Designing a minibinder against a YfiR family protein

The target is a YfiR family protein from Azonexaceae, or possibly one domain of it: MAARWHSLSSRLFLLLLLALQPWGHAYPQANNESQLKAAYLVNFLKYVDWPEATPTATICLFGRDTLGGYLAPYETRSIAGRELRIRRVTGPDQMGDCQLLFIPESEEARYGAVLRWVERLSVLTVSDAEIFTRQGGAIALVRAEGRLQFDINVAAVSAAGLKPSSQLMRLARVVIGAAK

The starting design is a 63-residue minibinder: DKEELEARLARLEAAARYYQRKTQEAIKSMDDDDNFLEFHYDFNYTFSQVDEVERQLAEVEAQ

Computed backbone of the complex, before any changes:
């Protein structure tokens, strides 16, 4: 019975579907945006310097997790010479192991509290809310003209004891909190 | 002028598709040597130039 699913009709239907896929077609980016956000988080680990060398780099996810499935393929990979780990966090006692803390837009009401939890830690704070960098956050992933970019608050990065590369700043849409 | 803008648009669209593809390849490769940020930045920049040339074409065609 299973062998009949591989009939000539099924093979012709599959080939027809491939032939109908236009190259360079503009399409909705449903899982593209979440994949892009996850890729941004991982890549920020390559362009920011932490003061302490550690064998792992932990991305912490605060609140409702919308990126964990897109981050899972990166887990245990070597990123910037460190093993990547993904951790969900809910409170201040869990923040000490984080290199990057993602705080989603849905948690905007809690930005002030969460930022205070990490203010004495070397933690890169990232959100997908555009206002985040004006509220003391380090990096905001922003949708500008339907495309994902990022803004960086260099003062917030420096206050966390972190050093952003000049290349990261060149790749940002907007850089705030710096002379240059 | 219109033909020169159309030729520039075609080149920009091809470049944007190239950078989009390189971005997707960098997402899939998942290693330290990836240039994801650079490729995605180049995609965004190239696509903003597509928008500008399309605007200029619309102005020429409205005359």
């Amino acid at each position: 019975m299973a062998a009949r699913w591989h009939s000539l009709s099924s093979r012709l239907f599959l080939l027809l579907l491939l032939a109908l896929q236009p190259w360079g077609h503009a399409y909705p980016q449903a899982n593209n945006e979440s994949q892009l956000k996850a890729a941004y988080l991982v890549n920020f680990l390559k362009y920011v310097d932490w003061p302490e060398a550690t064998p792992t780099a932990t991305i912490c996810l605060f609140g409702r997790d919308t990126l964990g499935g897109y981050l899972a393929p990166y887990e245990t990979r070597s990123i910037a010479g460190r093993e990547l780990r993904i951790r969900r966090v809910t409170g201040p006692d869990q923040m000490g192991d984080c290199q990057l803390l993602f705080i989603p837009e849905s948690e905007e009401a809690r930005y002030g509290a969460v930022l205070r939890w990490v203010e004495r830690l070397s933690v890169l704070t990232v959100s997908d809310a555009e206002i985040f960098t004006r509220q003391g956050g380090a990096i905001a992933l922003v949708r500008a003209e339907g495309r994902l970019q990022f803004d960086i608050n260099v003062a917030a990065v420096s206050a966390a004891g972190l050093k952003p590369s000049s290349q990261l700043m060149r790749l940002a849409r907007v850089v705030i909190g710096a002379a240059k | 002028d219109k033909e020169e803008l159309e030729a520039r648009l075609a080149r920009l669209e091809a470049a944007a598709r190239y950078y989009q593809r390189k971005t997707q390849e960098a997402i899939k490769s998942m290693d330290d040597d990836d240039n994801f940020l650079e490729f995605h930045y180049d995609f965004n920049y190239t696509f903003s130039q597509v928008d500008e040339v399309e605007r200029q074409l619309a102005e020429v065609e409205a005359q």

The site is built largely from target helices, which offer the nonpolar and aromatic side chains of Leu36, Ala39, Tyr40, Tyr47 and Leu171. The binder lays its second helix across them and reaches target Arg147 and Leu148 on a strand. The loop before that helix meets target Lys46, Pro73, Tyr74, Ile79 and Ala80. All structures here come from models, and every effect on binding is predicted from them, not measured.

What happens with Arg17Met/Phe47Met? Binder Arg17, in the first helix, has no lasting contact with the target, while Phe47, in the second, rests against target Arg147. The result is a predicted gain, and both edits are carried forward in the best design so far. Met17 grazes target Tyr27, and Met47 takes over the contact with Arg147. A flexible methionine may fit well along the arginine's hydrocarbon stem, but either edit could be responsible.

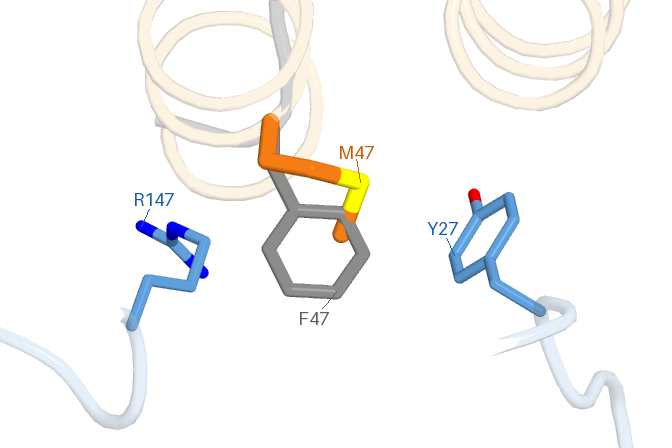
Phe47Met with target Tyr27 and Arg147, showing the old side chain in gray, the new one in orange and target residues in blue. Dashes in these pictures mark polar contacts in a single prediction; some don't hold up in repeat predictions, and the text doesn't count them.

How does Phe36Lys/Phe43Val fare? Both positions are in the binder's second helix, where Phe36 nestles among target Leu36, Ala39, Tyr40 and Asn43, and Phe43 only brushes target Arg147. This mutant brings a large predicted loss and cannot be placed reliably on the target. A charged lysine probably suits that mostly nonpolar patch poorly, although the valine may contribute.

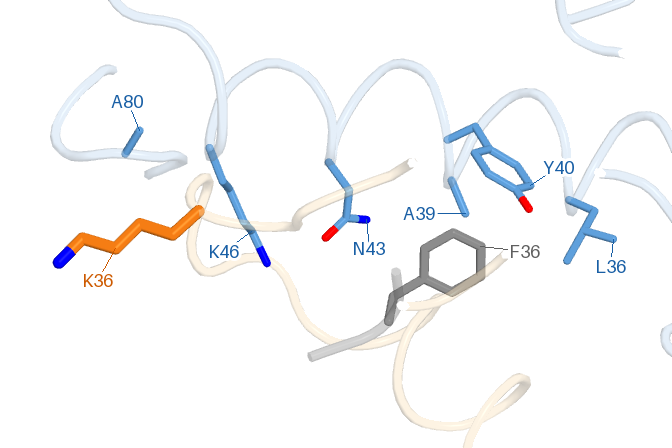
Phe36Lys, with the mutant laid onto the earlier pose, among target Leu36, Ala39, Tyr40 and Asn43.

Does Glu3Ala/Ser48Ala make a difference? Binder Glu3, in the first helix, has no regular partner on the target, and Ser48, in the second, lightly touches target Arg147. Predicted binding is about the same, so neither edit is kept. The binder shifts its position, yet Ala3 stays free of the target and Ala48 still skims Arg147. Neither original side chain seems to supply much.

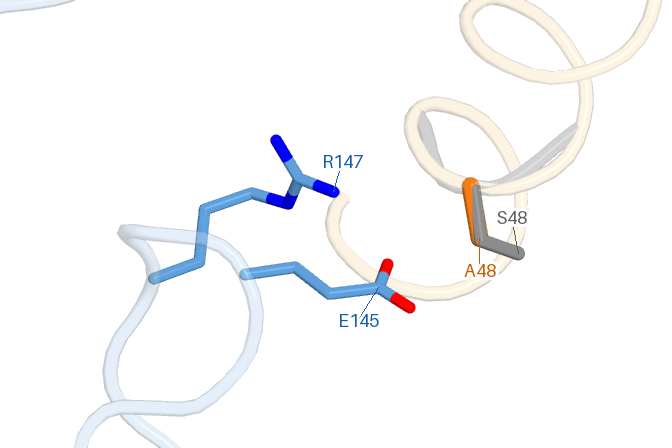
Ser48Ala near target Glu145 and Arg147, with the old binder laid onto the new pose.

What about Asp34Ala/Tyr41His? Asp34, in the binder's loop, hydrogen-bonds through its backbone to target Lys46, and Tyr41, in the second helix, leans on target Leu171. The prediction hardly moves, and the best design so far stands. Both contacts survive, probably because a backbone bond needs no aspartate side chain and histidine still offers the leucine a flat ring.

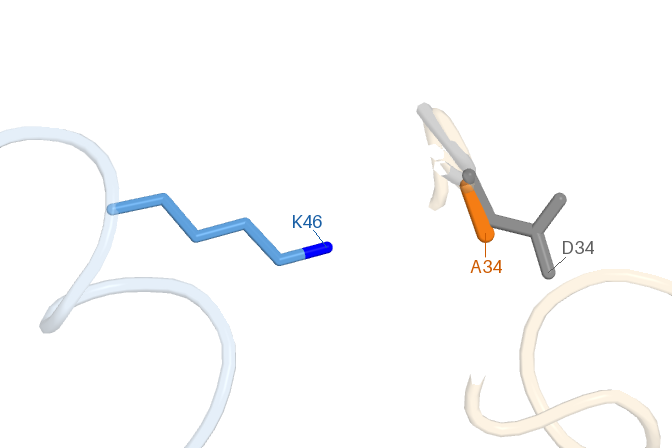
Asp34Ala beside target Lys46.

What should we expect of Ile27Leu/Phe43Leu? Binder Ile27, in the first helix, sits against target Gln35, while Phe43 just reaches target Arg147. There is no clear predicted change, and the edits are left behind. Leu27 keeps the Gln35 contact, Leu43 has no steady partner, and binder Asp34 gains a salt bridge to target Lys46. Leucine appears to cover much the same surface as its isomer isoleucine.

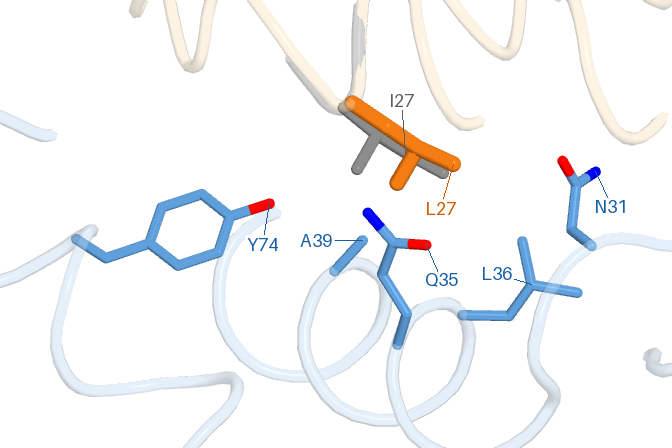
Ile27Leu with target Asn31, Gln35, Leu36, Ala39 and Tyr74.

Where does Asp34Lys/Met47Asp lead? Binder Asp34 has its backbone bond to target Lys46, and Met47 lies along target Arg147. It leads to a large predicted loss, with no dependable bound arrangement. Since alanine is tolerated at binder position 34, losing the acid is an unlikely cause. The new lysine may repel target Lys46, or aspartate, short and a poor helix former, may fail to replace methionine's packing despite the arginine's opposite charge.

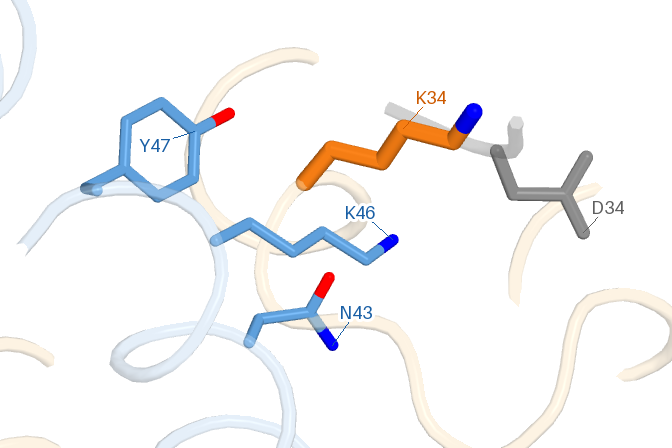
Asp34Lys, with the mutant laid onto the earlier pose, near target Asn43, Lys46 and Tyr47.

How does the design respond to Gln20His/Asp51Glu? Binder Gln20, in the first helix, grazes target Pro28, Gln29 and Ala30. Binder Asp51, in the second, forms a salt bridge with target Arg147 but lies near the like charge of target Glu145. The mutant is predicted to bind about as well and is not adopted. His20 brushes target Pro28 and Asn31, while Glu51 keeps both the attraction and the repulsion, which presumably leaves their balance intact.

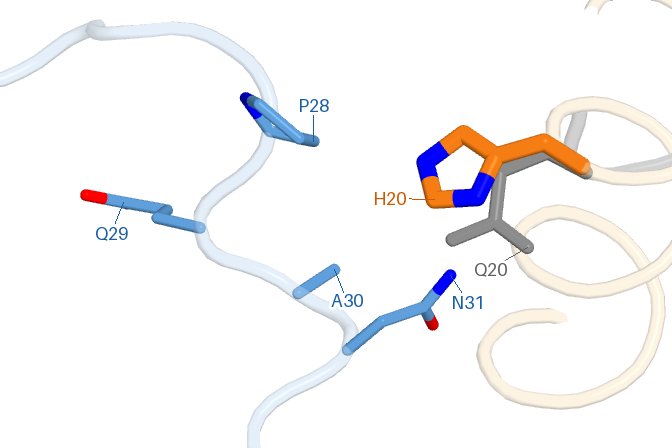
Gln20His beside target Pro28, Gln29, Ala30 and Asn31.

And Tyr41Phe/Asp51Leu? This takes the hydroxyl off the binder ring that touches target Leu171 and removes the charge near target Glu145 and Arg147. Again the prediction is level, and the best design so far stays. Phe41 still meets Leu171, Leu51 makes slight contact with Arg147, and binder Asn44 gains a hydrogen bond to that arginine. The hydroxyl looks dispensable, and the lost salt bridge may be offset by the new bond and the relief of repulsion.

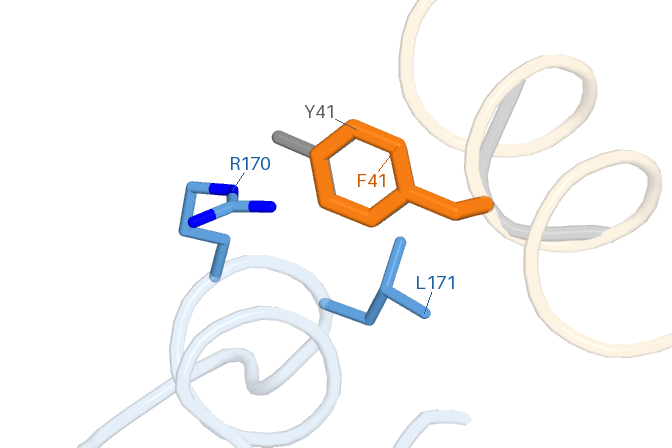
Tyr41Phe near target Arg170 and Leu171, with the old binder laid onto the new pose.

What comes of Glu13Gln/Met30Phe? Binder Glu13, in the first helix, makes no consistent target contact, whereas Met30, in the loop, presses against target Pro73, Tyr74 and Arg77. Neither a gain nor a loss is predicted, and the edits are dropped. Gln13 remains unengaged, while Phe30 covers the same three residues and adds a backbone hydrogen bond to Arg77. This patch seems to accept either large nonpolar side chain.

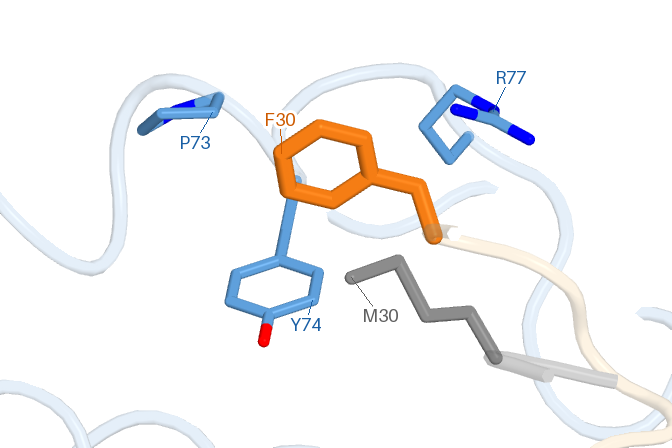
Met30Phe against target Pro73, Tyr74 and Arg77.

How about Met30Leu/Leu37Arg? Binder Met30 occupies the patch just described, and Leu37, in the second helix, tucks among target Tyr40, Phe44, Tyr47 and Leu171. The predicted loss is large, and no trustworthy placement emerges. The likeliest reason is the cost of putting a long, charged arginine into a hydrophobic pocket, though Leu30 is not tested separately.

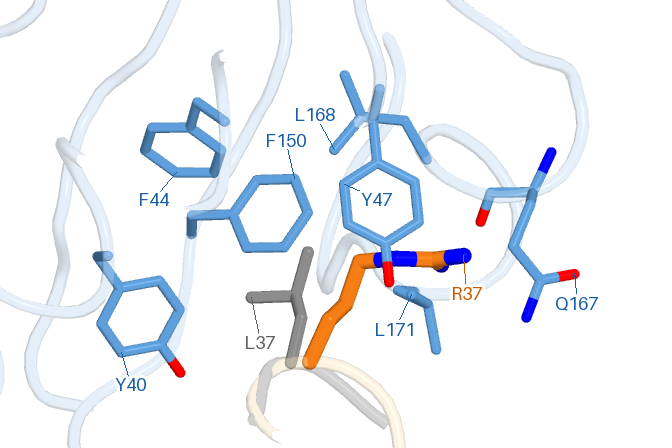
Leu37Arg, with the mutant laid onto the earlier pose, among target Tyr40, Phe44, Tyr47 and Leu171.

What does Glu13Leu/Leu37Gly do? Binder Glu13 has no steady partner, and Leu37 fills that same aromatic-lined pocket. The answer is a predicted loss. Leu13 now lies against target His25 and Tyr27, but Gly37 only skims target Asn43 and Leu171. Contacts around the binder's loop also change: Met30 trades target Pro73 and Arg77 for Ala39, binder Asp32 loses its backbone bond to target Lys46, and binder Ile27 and Lys28 gain backbone bonds to target Tyr74 and Arg77, respectively. Glycine probably leaves the pocket empty and loosens the helix, costing more than the new contacts return.

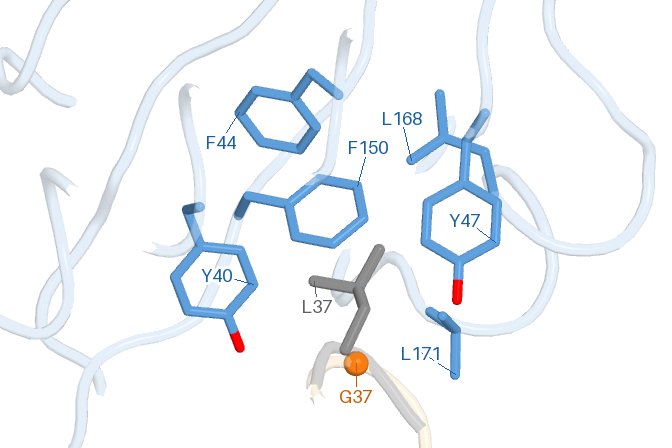
Leu37Gly with target Tyr40, Phe44, Tyr47 and Leu171.

What would Phe36Leu/Tyr41Leu bring? Binder Phe36 touches target Leu36, Ala39, Tyr40 and Asn43, and binder Tyr41 touches target Leu171. A large predicted loss follows. The binder shifts, and its new Leu36 reaches only the target's Leu36. Binder Leu41 meets target Tyr40 and Leu171, and binder Glu38 loses its hydrogen bond to target Tyr47. Nonpolar character alone may not replace the broad ring at position 36, but position 41 also loses a ring, which both of its tolerated replacements retain.

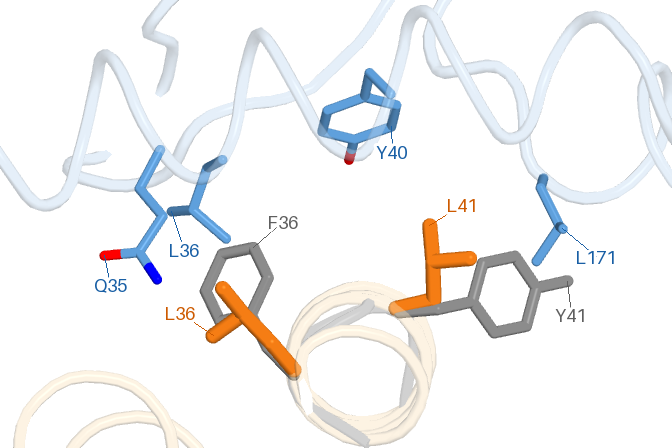
Phe36Leu/Tyr41Leu near target Gln35, Leu36, Tyr40 and Leu171, with the old binder laid onto the new pose.

How does Phe36Trp/Glu38Gln compare with the best design so far? Binder Phe36 has those same four neighbors, while Glu38, on the same helix, hydrogen-bonds to target Tyr47 and rests on target Leu171. This mutant shows a predicted loss. In a shifted pose, Trp36 keeps target Ala39, Tyr40 and Asn43 but misses Leu36, and Gln38 only grazes target Gln167 and Leu171. Binder Asp51 is no longer close to target Glu145, evidently without making up the difference. Tryptophan may be too bulky to sit as phenylalanine does, and the thinner contacts at position 38 may also matter.

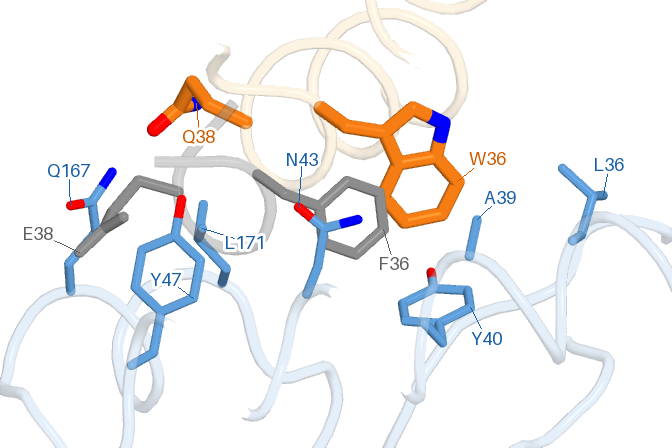
Phe36Trp/Glu38Gln with target Leu36, Ala39, Tyr40, Asn43, Tyr47, Gln167 and Leu171.

What of Phe36Lys/Val50Ile? Binder Phe36 sits in its patch around target Ala39 and Tyr40, and Val50, farther along the second helix, has no lasting target contact. The outcome is a large predicted loss, with the binder's position left uncertain. Lys36 has now given this result alongside two different edits, which strengthens the inference that trading this ring for a charge is the cause.

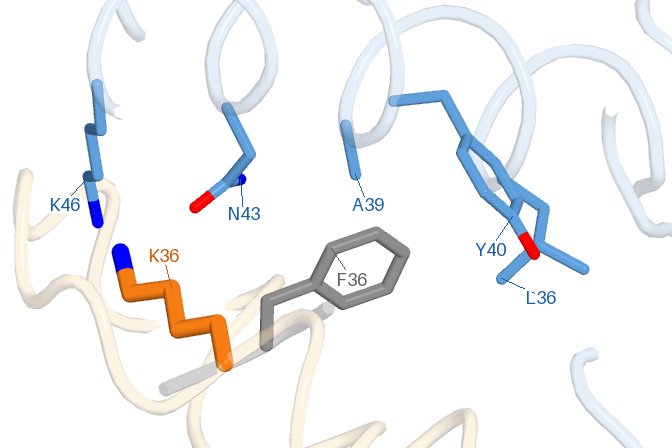
Phe36Lys, with the mutant laid onto the earlier pose, beside target Leu36, Ala39, Tyr40, Asn43 and Lys46.

What happens with Glu13Lys/Asn35Pro? Neither binder Glu13, in the first helix, nor Asn35, in the loop just before the second, touches the target consistently. There is a predicted gain, and both edits join the best design so far. The new residues make no steady target contact either, and binder Glu38 loses its hydrogen bond to target Tyr47, so the contacts do not explain the result. Proline may stiffen the entry to the helix bearing Phe36 and Leu37, or lysine may improve the binder's charge balance.

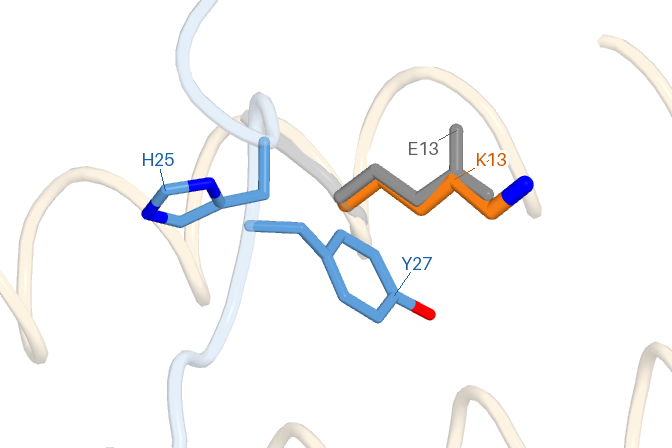
Glu13Lys with target His25 and Tyr27.

The best design overall carries Glu13Lys/Arg17Met/Asn35Pro/Phe47Met. It has a confidently modelled interface and is predicted to bind better than the start.

Its sequence is: DKEELEARLARLKAAAMYYQRKTQEAIKSMDDDDPFLEFHYDFNYTMSQVDEVERQLAEVEAQ

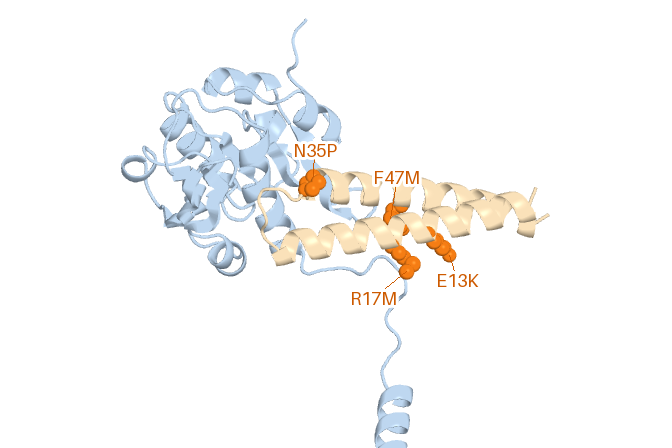
The whole final complex, with the target in pale blue, the binder in pale orange and the side chains that differ from the start as orange spheres.

So what does this target want from a binder? Although every edit comes paired with another, the predictions most consistently favor phenylalanine at binder position 36, against target Leu36, Ala39, Tyr40 and Asn43, and leucine at 37, against target Tyr40, Asn43, Phe44 and Tyr47. Nearby, binder Glu38 hydrogen-bonds to target Gln167. Binder His40 bonds to target Tyr40, and binder Asp32 and Asn44 to the backbones of target Ala80 and Leu148, though no mutant tests those three.

Elsewhere on the binder, the predictions allow a large nonpolar residue at 30, a ring at 41 and either an acid or leucine at 51. They favor methionines at 17 and 47 as one pair, and lysine at 13 with proline at 35 as another. They argue against lysine, leucine or tryptophan at 36, against arginine or glycine at 37, and against combining lysine at 34 with aspartate at 47.